Fitting a nanobody to a SnoaL-like domain

An arginine sits on a strand of our target, a SnoaL-like domain-containing protein, offering both a positive charge and a long stem to pack against.

Here is the target: MNDNDLLLNLNDRRFVMVSSTASAVDPDGPTEFTYRESDGIIWGDYTGDTVVHGRFVGTRDGDRLEITYVHLLKNGERAGGQGGSRIETLPDGRLRLVEEFQFAGDDTPHVSVCAEVTGI

And here is the starting nanobody: QVQLQESGGGLVQAGGSLRLSCAASGSTSDIVLTGWYRQAPGKEREFVAGIFYGGGISYADSVKGRFTISRDNDTVYLQMNSLKPEDTAVYYCAAYVFDRFSGDSLKSYWGQGTQVTVSS

Predicted complex (target, then binder):
């Protein structure tokens, strides 16, 4: 097992959305993600901003993720989609996810940036 | 800071072609998404085509098969073929930039626009 596999493994790592082209981030309740990983298979859940509860599954290959997600919104609507992310390693060892996605049925491209949360 | 300069607009007859260019300068290494948008008089600005830093590409349904987006270094191109009068608009280039100096925010930068006029 090489150092890159250990550094990029997402199991038990948590992220918060810090900015997005798709919506304003609520600093008092931003979307938080909890990641699990086993053998390049990733999954987890999220809540925050307008999301009551969301779930995702996908794969990691090196610094790239491919994810399918679904969630329930505060207004009662359900939404889902697919996207990819790339993993960046910060100087302090924390990870950053740059998510590239489109909502189902909409060609408009979006980017979201999520930063790892430590010390919680 | 990122500055965008569009060029390549003009007057063309229906069925003709134009190639738009969007040259980016400044802190361009942090661009995560570049896109073309257009606005006809009295209408809202609408998405045309976009390219993610990672190479993913999206097109609006109204231009699929006719328009091609590409990137060469810091310049993004839009090849527009089989132009229709309905394509008449001011075309804007937009870049979304990850601003590592302002708390990891995403900021958008827009060009001044280039007029495309398609005569029947």
């Amino acid at each position: 097992m090489n150092d890159n596999d250990l550094l990029l493994n997402l199991n038990d790592r948590r992220f918060v959305m810090v900015s997005s082209t798709a919506s304003a981030v609520d600093p008092d309740g931003p979307t938080e993600f909890t990641y699990r990983e086993s053998d390049g298979i990733i999954w987890g859940d999220y809540t925050g901003d307008t999301v009551v509860h969301g779930r995702f599954v996908g794969t990691r290959d090196g610094d790239r993720l491919e994810i399918t997600y679904v969630h329930l919104l505060k207004n009662g609507e359900r939404a889902g989609g697919q996207g990819g992310s790339r993993i960046e390693t910060l100087p302090d060892g924390r990870l950053r996810l740059v998510e590239e996605f489109q909502f189902a049925g909409d060609d408009t491209p979006h980017v979201s940036v999520c930063a790892e949360v430590t010390g919680i | 800071q990122v500055q965008l300069q569009e060029s390549g607009g003009g007057l063309v007859q229906a069925g003709g072609s134009l190639r738009l260019s969007c040259a980016a300068s400044g802190s361009t290494s942090d661009i995560v998404l570049t896109g073309w948008y257009r606005q006809a008089p009295g209408k809202e600005r609408e998405f045309v085509a976009g390219i993610f830093y990672g190479g993913g590409i999206s097109y609006a349904d109204s231009v699929k098969g006719r328009f091609t987006i590409s990137r060469d270094n810091d310049t993004v191109y839009l090849q527009m073929n089989s132009l229709k009068p309905e394509d008449t608009a001011v075309y804007y280039c937009a870049a979304y930039v990850f601003d590592r100096f302002s708390g990891d925010s995403l900021k958008s930068y827009w060009g001044q626009g280039t007029q495309v006029t398609v005569s029947s």

That arginine is Arg96, with each chain numbered sequentially rather than by an antibody scheme. Every structure and binding effect here was computed, not measured.

In trial 1, the starting design took Y59F and F98G, and the variant was a weaker predicted binder. In CDR3, Phe98 had rested against the target's Arg96 and Val113, and glycine left no side chain to do so. No reliable pose emerged, and the CDR2 mutation may have shared the blame.

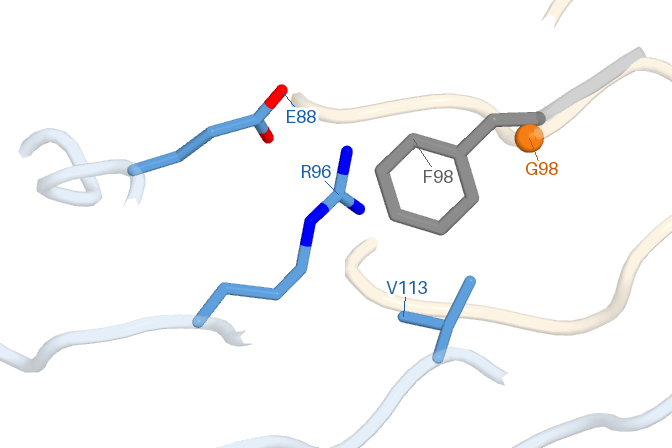
F98G beside the target's Glu88, Arg96 and Val113, with the old side chain gray, the new residue orange and the target blue. Only one of the repeated predictions is pictured each time, with dashes for its possible hydrogen bonds; the text goes by what most predictions agree on, which may be fewer bonds.

In trial 2, F52L, Y53R and L106E were expected to lower affinity sharply. CDR2's Phe52 had covered the target's Glu100, Pro109 and Val111, Tyr53 its Arg86, and CDR3's Leu106 its Val111 and Val113. The pose became uncertain, perhaps because one arginine faced another and an acid faced valines.

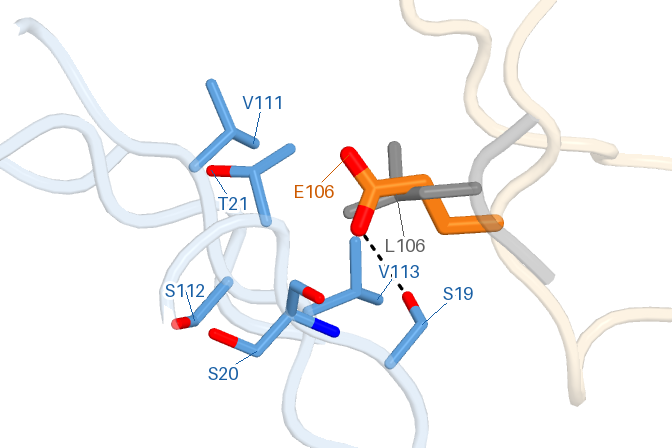
L106E with the target's Ser19, Val111 and Val113.

Trial 3 paired S105Q with L106I, and all told, the variant was predicted to bind more strongly. Ser105 had only grazed the target, whereas Gln105 hydrogen-bonded to its Val18 backbone. Ile106 kept the backbone bond to the target's Ser19 and traded packing on Ser20 for Thr21 and Ser112. This became the working design.

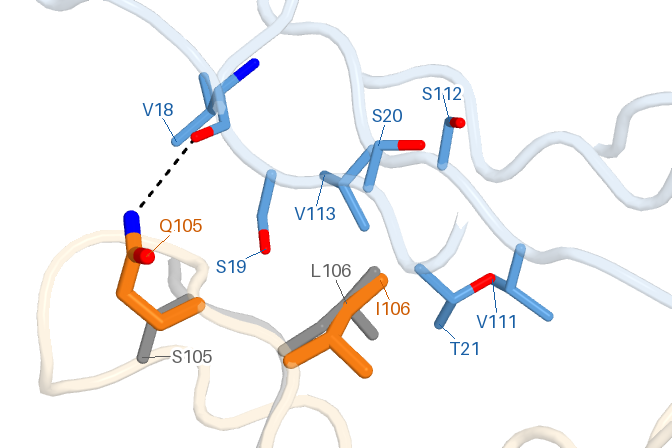
S105Q and L106I near the target's Val18, Ser19, Thr21 and Ser112.

The F52M and Q105H mutations of trial 4 severely compromised predicted affinity. They removed the ring lying on the target's Pro109 and the amide bonded to its Val18. Without a dependable pose, the cause stayed open.

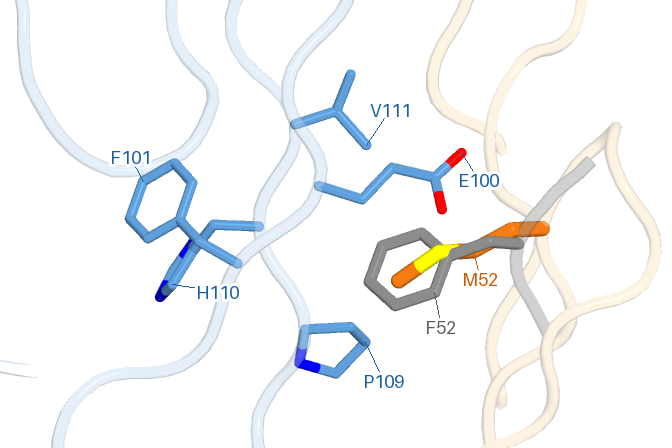
F52M beside the target's Glu100, Pro109 and Val111.

With L33M and Y96F in trial 5, the working design gave a far weaker predicted binder. CDR1's Leu33 had touched the target's Pro109 and Val111, and CDR3's Tyr96 its Thr21. Those contacts did not explain why such mild swaps left no credible pose.

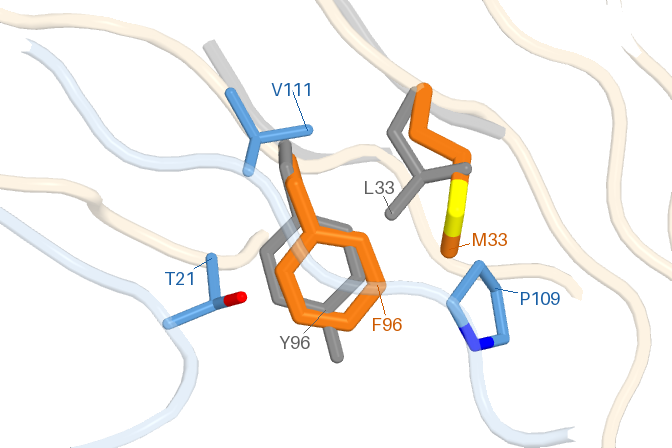
L33M and Y96F, overlaid on the earlier pose, with the target's Thr21, Pro109 and Val111.

In silico, trial 6's L33V and I106A lowered affinity greatly. Both shortened side chains that had met the target's Val111, plausibly hollowing out the hydrophobic contact, though the complex could not be modelled confidently.

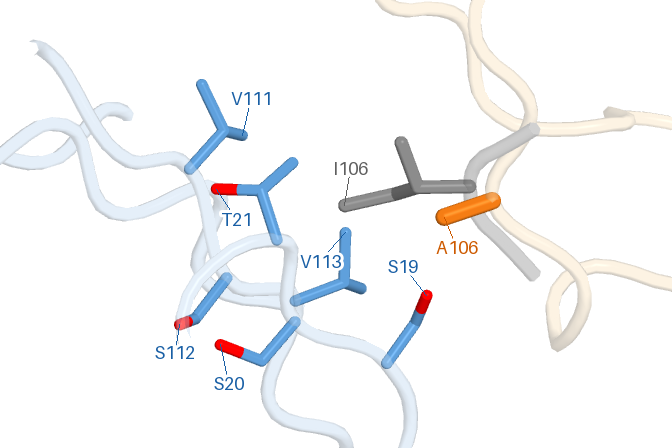
I106A among the target's Ser19, Thr21, Val111 and Val113.

Trial 7's variant, F98I with I106H, was predicted to bind more weakly. Ile98 kept the target's Val113 but lost Arg96. The more polar His106 met only the target's Ser20 and Thr21, giving up both valines and the Ser19 bond. A new backbone bond from Gly54 to the target's Arg64 apparently could not compensate.

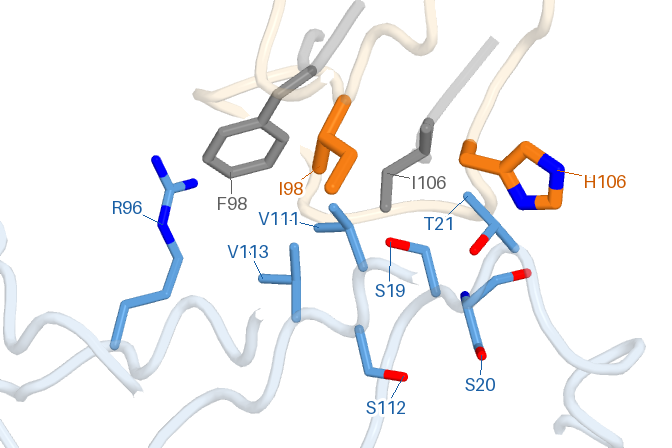
F98I and I106H with the target's Ser20, Thr21, Arg96 and Val113.

In trial 8, Y59E and F98L boosted predicted affinity, and both were kept. Glu59, like the tyrosine, only brushed the target's Asp107. Leu98 held the target's Val113 and released Arg96, against which the binder's Asp104 now packed. Ile106 lost its Ser19 bond, so the contacts offered no clear explanation.

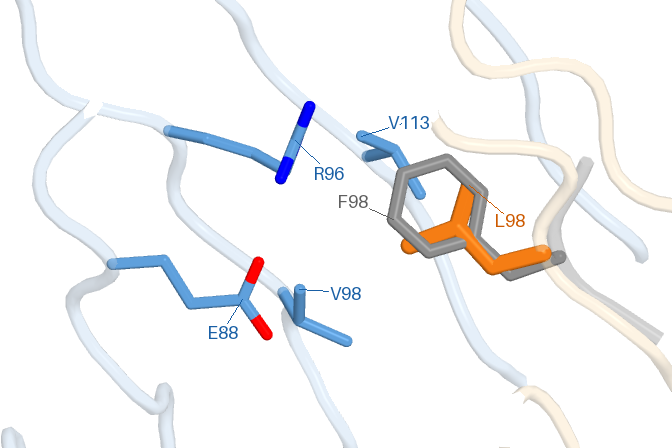
F98L near the target's Arg96, Val98 and Val113.

Trial 9 combined L33Q, Y53H and D104Y into a much weaker predicted binder, with no settled pose. CDR3's Asp104 had formed a salt bridge with the target's Arg96, which tyrosine could not do. Tyrosine's bulk, or a polar glutamine beside the target's Pro109 and Val111, may have hurt.

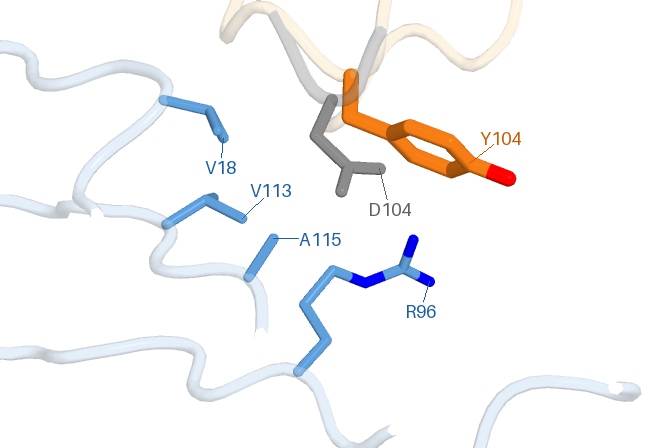
D104Y beside the target's Val18, Arg96 and Val113.

In trial 10, R100E and D104Y were expected to lower affinity. CDR3 lost its salt bridges to the target's Glu88 and Arg96. Glu100 scarcely reached the target, and Tyr104 leaned on its Leu90 and Arg96 while leaving Val18 and Val113. Reversing a charge near Glu88 probably contributed.

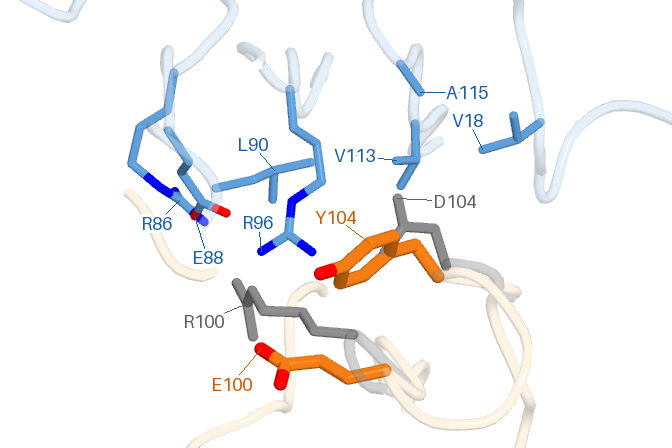
R100E and D104Y with the target's Glu88, Leu90 and Arg96.

All told, trial 11's F52L and L98F variant bound far more weakly in the model, and its placement was unresolved. Phe98 had served in earlier working designs, so suspicion fell on Leu52, which lacked a flat face for the target's Pro109 and Val111.

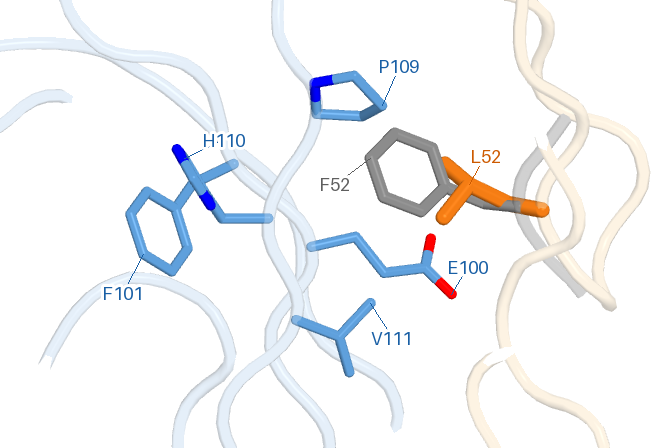
F52L near the target's Glu100, Pro109 and Val111.

Trial 12's mutations, L33I, Y53N and D104N, compromised predicted affinity. Ile33 added contact with the target's His110, but the short Asn53 no longer reached its Arg86, and Asn104 swapped the Arg96 salt bridge for a hydrogen bond. Gly54 also lost a backbone bond to the target's Glu100.

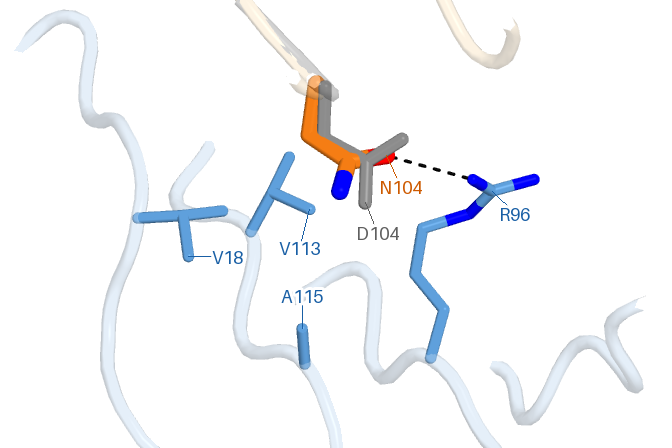
D104N with the target's Val18, Arg96 and Val113.

As a variant of the working design, trial 13's L98P with I106M was a far weaker predicted binder. Pro98 still touched the target's Val113, but Met106 no longer did, and Arg100 lost its bridge to the target's Glu88. Proline's rigid backbone may have distorted CDR3.

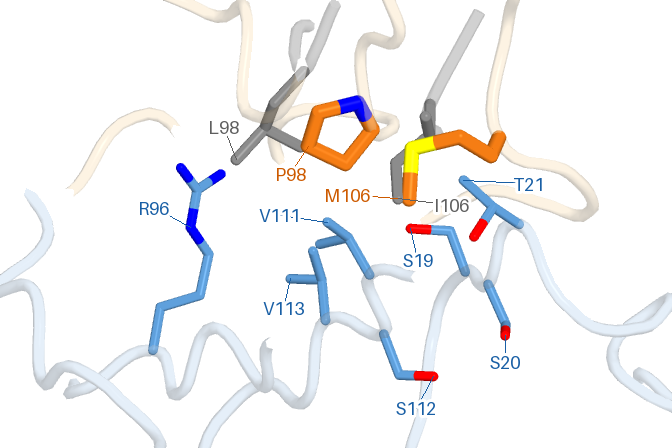
L98P and I106M among the target's Ser19, Arg96, Val111 and Val113.

In silico, trial 14's V32R and R100N left affinity about unchanged. In CDR1, Arg32 kept valine's contact with the target's Val111 and took over the Glu88 bridge, while Asn100 hydrogen-bonded to the target's Arg96. The charge seemed simply to have moved, and neither mutation was kept.

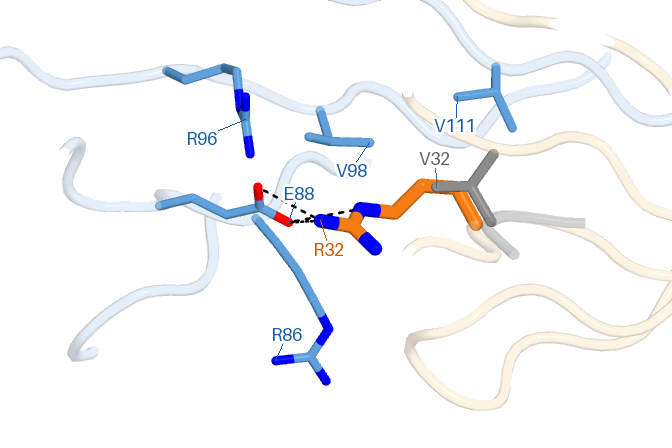
V32R beside the target's Glu88, Arg96, Val98 and Val111.

Trial 15's variant, V32L, G56R and D104G, was predicted to bind more strongly and became the working design. The longer Leu32 reached the target's Val98 as well as Val111. In CDR2, where Gly56 had made no lasting contact, arginine formed a salt bridge with the target's Glu100 and hydrogen-bonded to Gln102. These gains may have outweighed losing Asp104's bridge and packing.

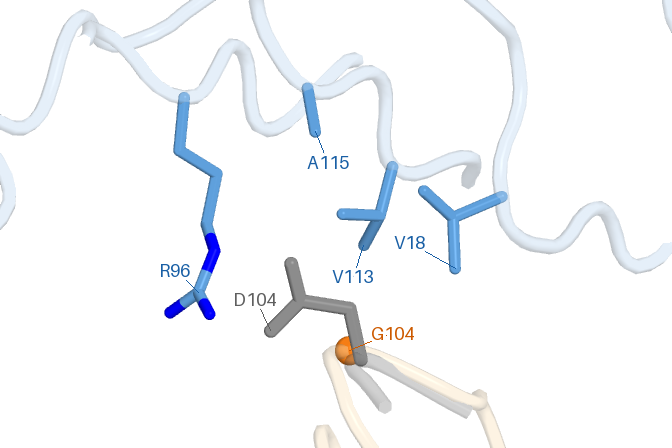
D104G near the target's Val18, Arg96 and Val113.

In trial 16, G54S and G104L boosted predicted affinity and were kept. Both glycines had only skimmed the target. Now Ser54 hydrogen-bonded to its Glu100, and Leu104 lay against its Arg96 and Val113, with a backbone bond to Ser19. Leucine plausibly suited the arginine's nonpolar stem. Tyr53 gained bonds to the target's backbone at Arg86 and Val98, although Gln105 and Ile106 lost their hydrogen bonds.

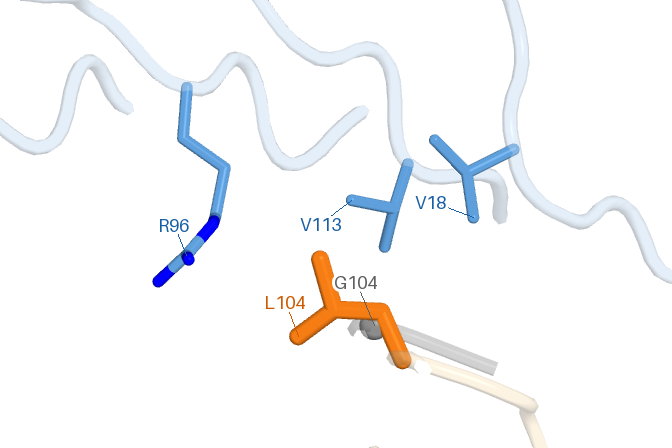
G104L with the target's Val18, Arg96 and Val113.

That gave the best design, predicted to be far better than the start, carrying V32L, G54S, G56R, Y59E, F98L, D104L, S105Q and L106I.

Here is its sequence: QVQLQESGGGLVQAGGSLRLSCAASGSTSDILLTGWYRQAPGKEREFVAGIFYSGRISEADSVKGRFTISRDNDTVYLQMNSLKPEDTAVYYCAAYVLDRFSGLQIKSYWGQGTQVTVSS

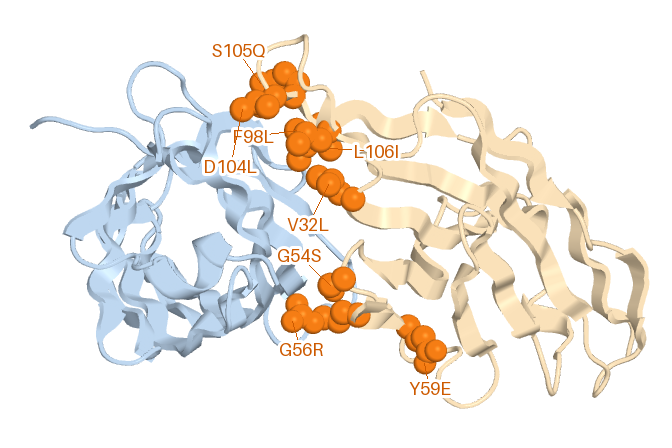
The final complex, with the target pale blue, the binder pale orange and the changed side chains as orange spheres.

So what did this target want? Mutations always came in groups, so the lessons are inferences. The predictions favored hydrophobic cover for the target's Val98, Pro109, Val111 and Val113: an aromatic ring at binder position 52, leucines at 32, 33 and 98, and isoleucine at 106. The target's Arg96 did not require an acidic partner, since leucine at 104 served well.

Around that core, they favored Tyr53 bonding to the target's backbone, Ser54 and Arg56 facing its Glu100, and an arginine reaching its Glu88. The binder's Phe47, Ser58 and Lys64 held the target's Asp107 loop but were never varied. The predictions argued against replacing Phe52, Leu33 or Tyr53, and against glycine or proline at 98, tyrosine at 104, and small or polar side chains at 106.